Mutating a helical minibinder against a Bacillota DNA-binding protein

The target is a DNA-binding protein from Bacillota, possibly just one domain of it, and the binder is a 76-residue minibinder.

Target sequence: MQKIKVCNSLAKIRKSKGYTQIQLSELTGISQQYISSVERGIIVPTIQRAIQLAEVLGECYGNIFYKCIKG

Starting binder: SEEELEAAGLADPRENRELLLAMIELNNRADELKRAGSRSARRELRRMLRRARRRFSGAARRIYEAAHRDAMRRLQ

In silico complex, binder last:
Amino acid sequence: MQKIKVCNSLAKIRKSKGYTQIQLSELTGISQQYISSVERGIIVPTIQRAIQLAEVLGECYGNIFYKCIKG
Amino acid sequence: SEEELEAAGLADPRENRELLLAMIELNNRADELKRAGSRSARRELRRMLRRARRRFSGAARRIYEAAHRDAMRRLQ
Repeated sequence: MQKIKVCNSLAKIRKSKGYTQIQLSELTGISQQYISSVERGIIVPTIQRAIQLAEVLGECYGNIFYKCIKG
Repeated sequence: SEEELEAAGLADPRENRELLLAMIELNNRADELKRAGSRSARRELRRMLRRARRRFSGAARRIYEAAHRDAMRRLQ
């Protein structure tokens, strides 16, 4: 049975902008462990944190987080 | 914004995920309609709002409504 999930390109976009996880953590106030967990798909960020990450990266959150289907 | 920060207090992770998905869809659809120059863009966004109001209540609905207002402003 297929389920709709929130997927992300956070690691790709972060690296393309030249940020380490630690640097992104410092700029947003979000822990490095939280950022790592989001990038690996272990957790879905809160709406506030999704927006914070997007703002620092200069991207719309809809370009970083997207709907995907996982079986 | 402050409304979005208050919304970050949603206690239910499932509701947070569902709302985030809906907001992603709204933002992406609005951008698509703007790029296409669609004359029906506002009508379509209003339809999306009606569906969201049936799906979400309380804080989640207010968050979606704020995002919808932002999307409508971007069409102008």

The starting design sits on the target through its second helix. Binder Asn16 hydrogen bonds to the backbone of target Pro45 and Ile47, while Leu19, Leu20 and Met23 gather around Ile47, with Met23 also reaching Tyr61. Binder Leu21 lies against target Ile4, Val6 and Lys67, and Ile24 meets the aromatic side chains of Tyr61, Phe65 and Tyr66.

The structures and binding effects here are all computed, so treat them as plausible estimates rather than measurements. Each round mutates the reference, meaning the best binder so far, and is compared with it.

1. Now, when it comes to L20V, predicted binding gets worse. Binder Leu20 rests on target Ile47, and with valine there the complex has no reliable pose. Valine is shorter and less comfortable in a helix, either of which could explain the loss. The starting design remains the reference.

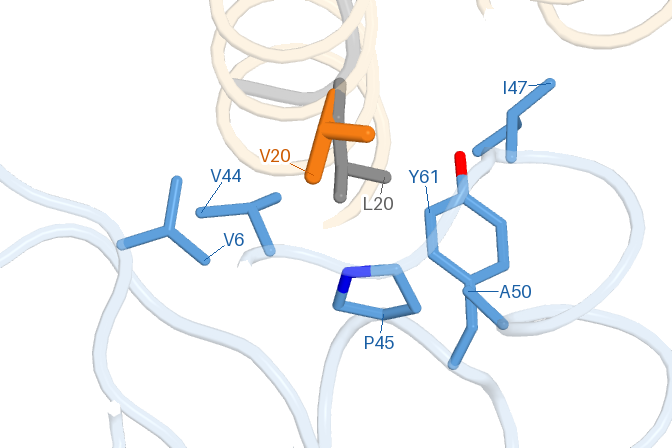
L20V near target Val6, Ile47 and Ala50, with the old side chain in gray, the new one in orange and target residues in blue. Only one of the repeated predictions is pictured each time, with dashes for its possible hydrogen bonds; the description keeps to bonds found in a majority of the models.

2. L20I appears to impair predicted binding, and the binder's placement is again uncertain. Isoleucine matches leucine in size and hydrophobicity but branches right next to the backbone, as valine does. That suggests shape matters beside target Ile47, so Leu20 stays.

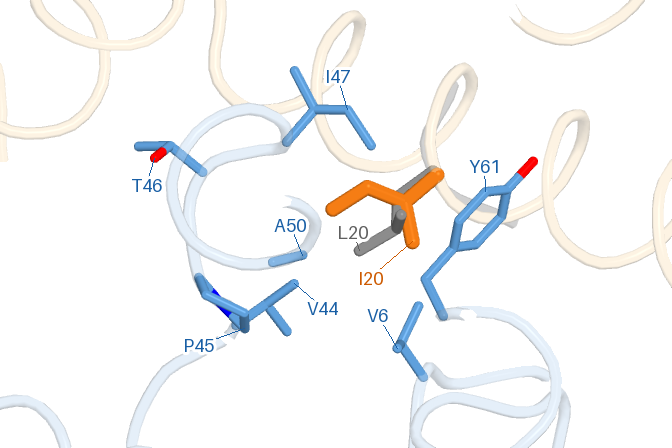
L20I with target Val6, Pro45, Ile47 and Ala50.

3. For the L21F and N28S variant, the interface is predicted to bind worse. Binder Leu21 normally fits against target Ile4, Val6 and Lys67, while Asn28 only grazes Gly62. A rigid ring may fit those strand residues poorly, but without a trustworthy pose or separate tests, neither mutation can be singled out. Both are dropped.

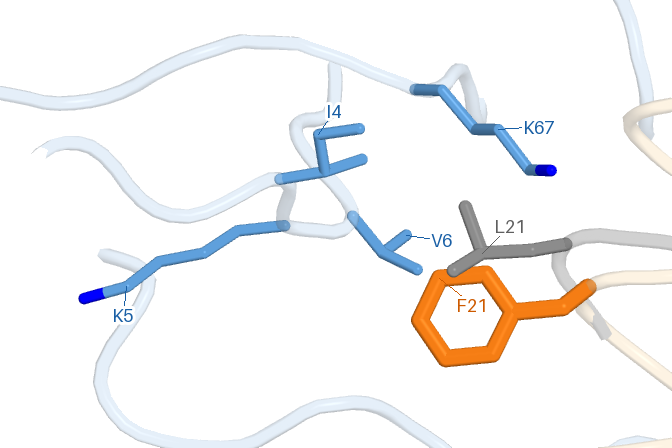
L21F beside target Ile4, Lys5, Val6 and Lys67.

4. With L21W and M23T, modelled binding gets much worse, and no dependable pose emerges. Tryptophan is far bulkier than the leucine it replaces, and threonine lacks the reach that lets binder Met23 span target Ile47 and Tyr61. Crowding, lost packing or both could be responsible, and the reference is unchanged.

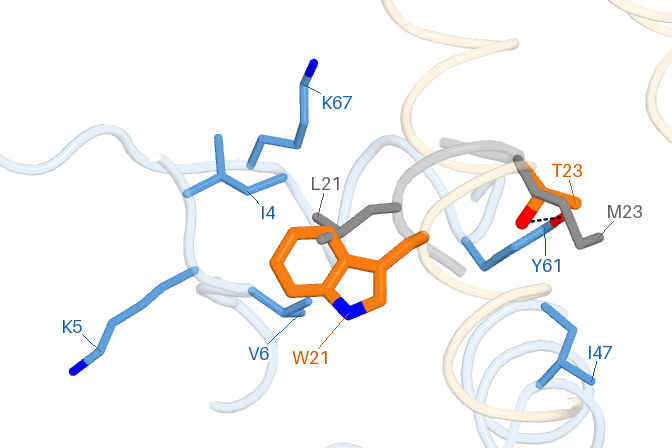
L21W and M23T with target Ile4, Val6, Ile47, Tyr61 and Lys67.

5. L5V appears to have essentially no effect on predicted binding. This position in the binder's first helix makes no consistent target contact as leucine or valine, which probably explains the tolerance. The mutation is not kept.

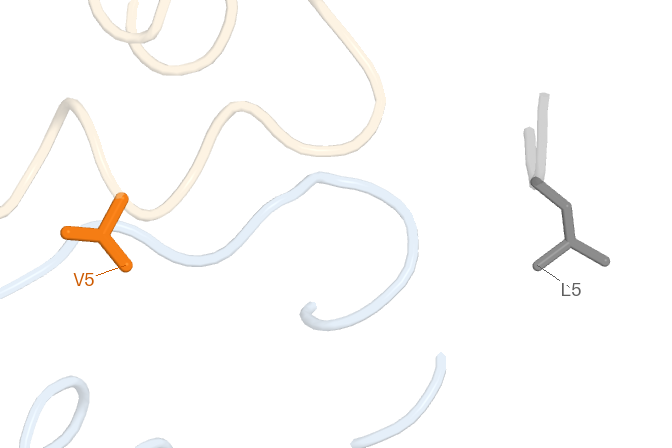
L5V, with the old binder laid onto the new pose and no target residue close enough to draw.

6. For the E25K variant, the interface is expected to bind worse. Binder Glu25 only brushes target Lys67, yet the lysine version has no well-defined pose. A positive charge near Lys67 could be repulsive even without close packing, so Glu25 stays.

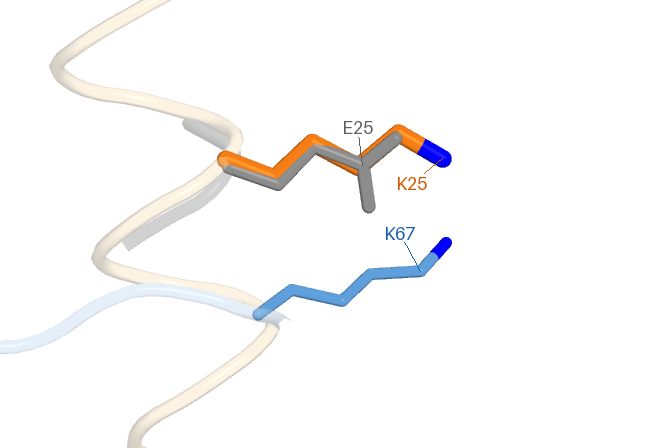
E25K next to target Lys67.

7. Now, when it comes to N16T, predicted binding gets much worse, and the pose becomes unreliable. The amide of binder Asn16 can both donate and accept hydrogen bonds, which suits the backbone at target Pro45 and Ile47. Threonine's shorter side chain and single hydroxyl probably cannot reproduce that geometry. Asn16 is retained.

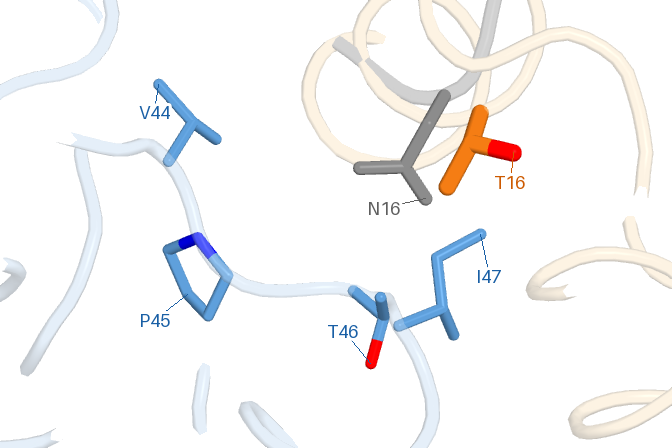
N16T beside target Val44, Pro45, Thr46 and Ile47.

8. L20N with E25K appears to impair modelled binding severely, leaving no credible pose. E25K is already unfavorable alone, and the larger drop here suggests an added cost from putting a polar amide against hydrophobic target Ile47. Neither mutation is carried forward.

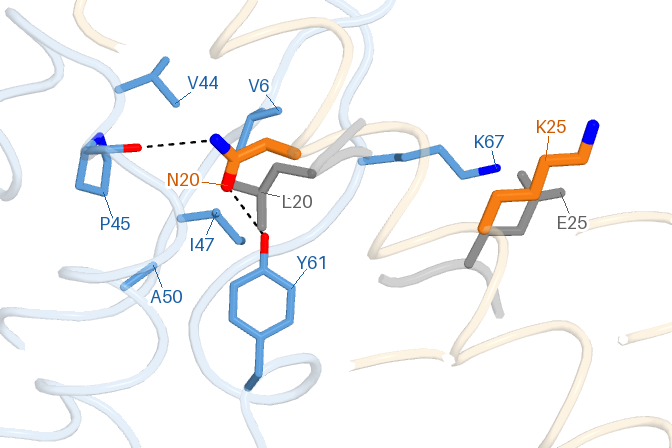
L20N and E25K with target Val6, Ile47, Tyr61 and Lys67.

9. For the L20A variant, the interface is predicted to bind much worse, again without a settled pose. Alanine suits a helix well, so the likely problem is lost packing on target Ile47. The substitutions at binder position 20 together point to a need for leucine's bulk and shape, and it stays.

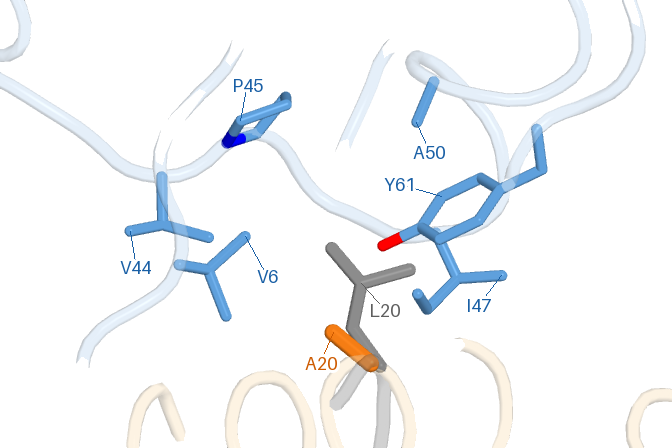
L20A with target Val6, Val44, Ile47 and Ala50.

10. With I24V, predicted binding stays about where it is. The smaller binder residue keeps target Tyr61 and Phe65, giving up Tyr66 for Gly62. Elsewhere, binder Arg17 gains packing on Val6 and Asn27 hydrogen bonds to Tyr61, while Leu21 loses Ile4. These exchanges seem to cancel, and the reference keeps Ile24.

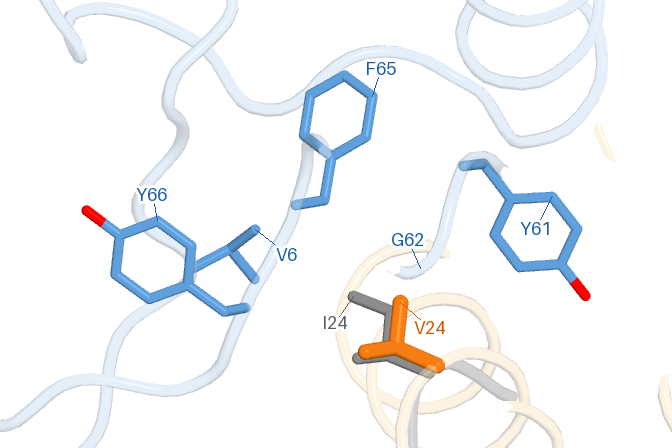
I24V among target Tyr61, Gly62, Phe65 and Tyr66.

11. E3L with R17E appears to improve predicted binding greatly. Binder Arg17 only skims target Val6, whereas Glu17 packs against Val44. Binder Leu20 also picks up Val6, though Ile24 loses Tyr61. Position 3 has no consistent target contact before or after. An acidic residue may suit the neighborhood of target Lys5 better than arginine does, but the mutations arrive together, so neither gets sole credit. This double mutant becomes the reference.

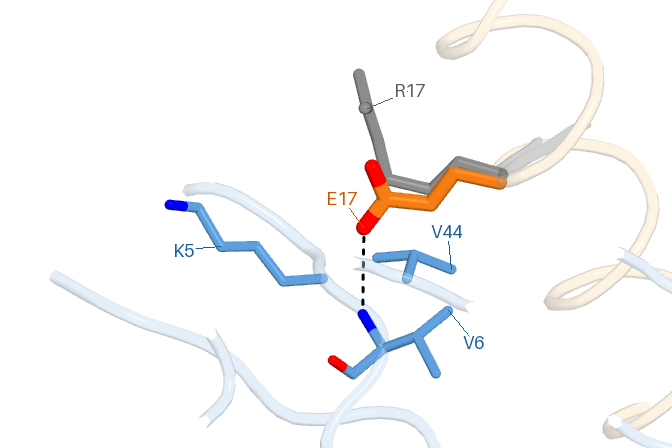
R17E beside target Lys5, Val6 and Val44.

12. For the E2L and E6A variant, the interface is predicted to bind better. Neither original glutamate holds a contact with the target, but binder Leu2 now lies on target Ile51, and Ala6 tucks against Ile47 and Gln48. Trading charges for nonpolar side chains plausibly lets the first helix settle onto this largely hydrophobic patch. Both mutations join the reference.

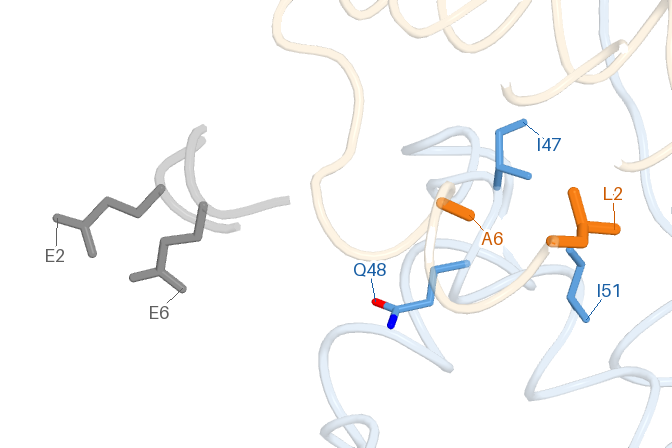
E2L and E6A with target Ile47, Gln48 and Ile51, the old binder laid onto the new pose.

13. Now, when it comes to N16Q with I24F, modelled binding gets much worse, and the binder cannot be placed reliably. Glutamine keeps the amide of binder Asn16 but extends it by a carbon, which may misalign the backbone hydrogen bonds. Phenylalanine may be too large where Ile24 meets target Phe65 and Tyr66. Their effects cannot be separated, and both are dropped.

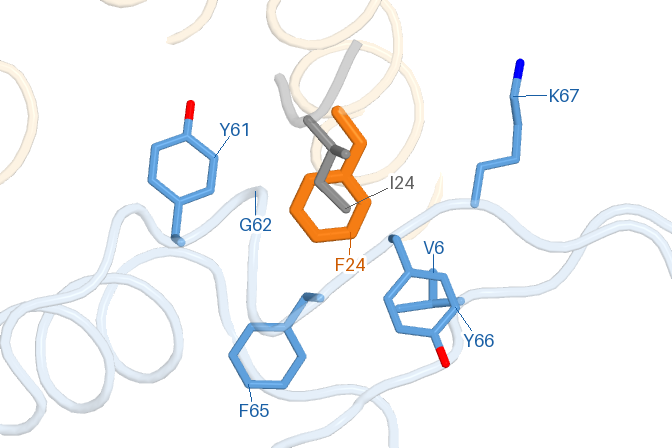
I24F near target Val6, Tyr61, Phe65 and Tyr66.

14. L2A with L21N appears to weaken predicted binding sharply. Binder Ala2 no longer reaches target Ile51, and Asn21 just grazes Val6 and Lys67, where leucine packs across Ile4, Lys5, Val6 and Lys67. Binder Glu17 loses Val6 too. A new salt bridge from binder Glu25 to Lys67 and a hydrogen bond from the Met23 backbone to Tyr61 apparently cannot offset the lost packing. Both leucines stay.

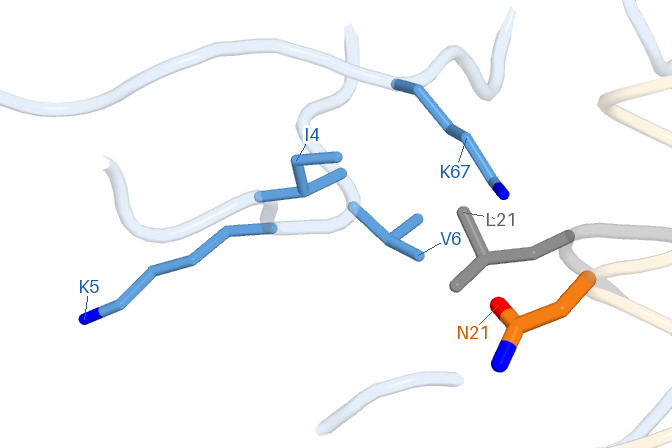
L21N against target Ile4, Lys5, Val6 and Lys67.

15. For the L2R variant, the interface is expected to bind much worse. Arginine fails to hold the contact with target Ile51, and binder Ala6 comes off Ile47 and Gln48. Binder Ala7 now meets Ile47, while Glu4 packs on Gln52 and approaches the like-charged Glu55. This single mutation suggests that Leu2 helps position the first helix, so the reference keeps it.

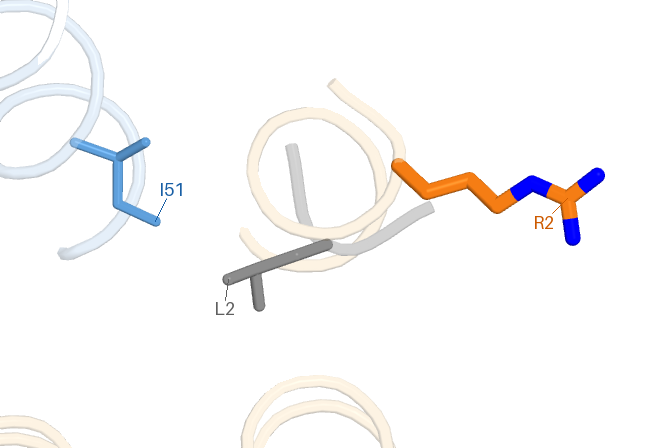
L2R near target Ile51.

16. With A7R and N27Q, predicted binding is roughly unchanged. Binder Arg7 packs on target Gln48, which alanine only brushes. Gln27 keeps the Tyr61 contact of Asn27 and adds Cys60 and a hydrogen bond to the Gly62 backbone. The extra contacts do not explain the flat result, and neither mutation is adopted.

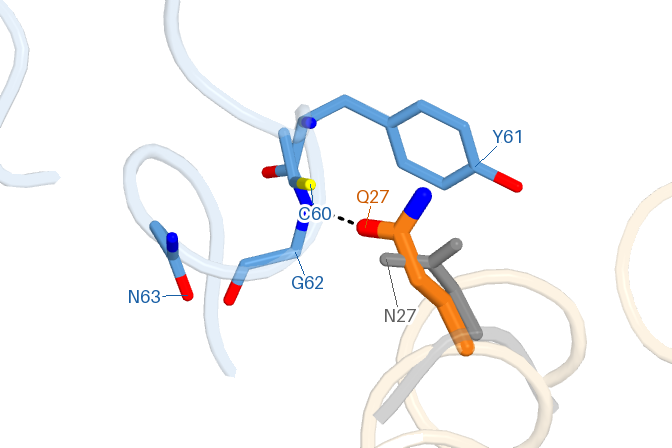
N27Q with target Cys60, Tyr61, Gly62 and Asn63.

17. N27A appears to improve predicted binding. Binder Ala27 still rests on target Tyr61, and Ala7 gains packing on Gln48. Alanine favors helices and avoids burying a polar amide against the ring, which may help, although the small contact changes alone do not account for the gain. The mutation is kept.

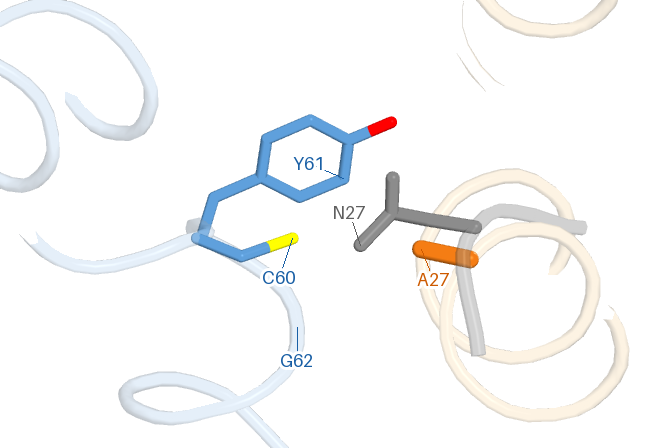
N27A beside target Cys60, Tyr61 and Gly62.

The best design overall carries E2L, E3L, E6A, R17E and N27A. It has a confidently modelled interface and is predicted to bind far better than the start.

Final binder: SLLELAAAGLADPRENEELLLAMIELANRADELKRAGSRSARRELRRMLRRARRRFSGAARRIYEAAHRDAMRRLQ

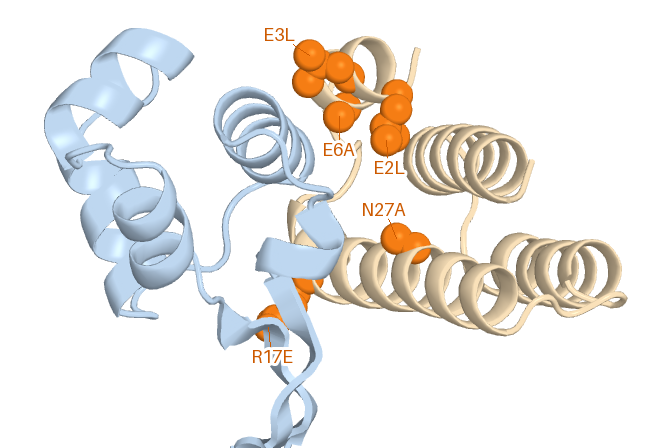
The final complex, with the target in pale blue, the binder in pale orange and side chains that differ from the start as orange spheres.

For this target, the predictions favor a hydrophobic core on the binder's second helix. Leu19, Leu20 and Met23 surround target Ile47, with Leu20 also reaching Val6 and Ala50, and Leu21 covers Ile4, Val6 and Lys67. Position 24 takes a branched aliphatic residue, isoleucine or valine, near target Phe65, and a small alanine suits position 27 against Tyr61. On the first helix, the favored arrangement is Leu2 and Leu3 on target Ile51, Ala6 on Ile47 and Gln48, and Ala7 on Gln48.

The favored polar contacts mostly involve the target's backbone. Binder Asn16 hydrogen bonds to it at Pro45 and Ile47, and Asn28 at Gly62. In the final model, Glu17 does so at Val6 while forming a salt bridge with Lys5.

The predictions argue against replacing binder Asn16, putting smaller, polar or beta-branched residues at position 20, or placing arginine at 2 or lysine at 25. Aromatics at 21 or 24 and asparagine at 21 also look risky, though each is tested only alongside another mutation.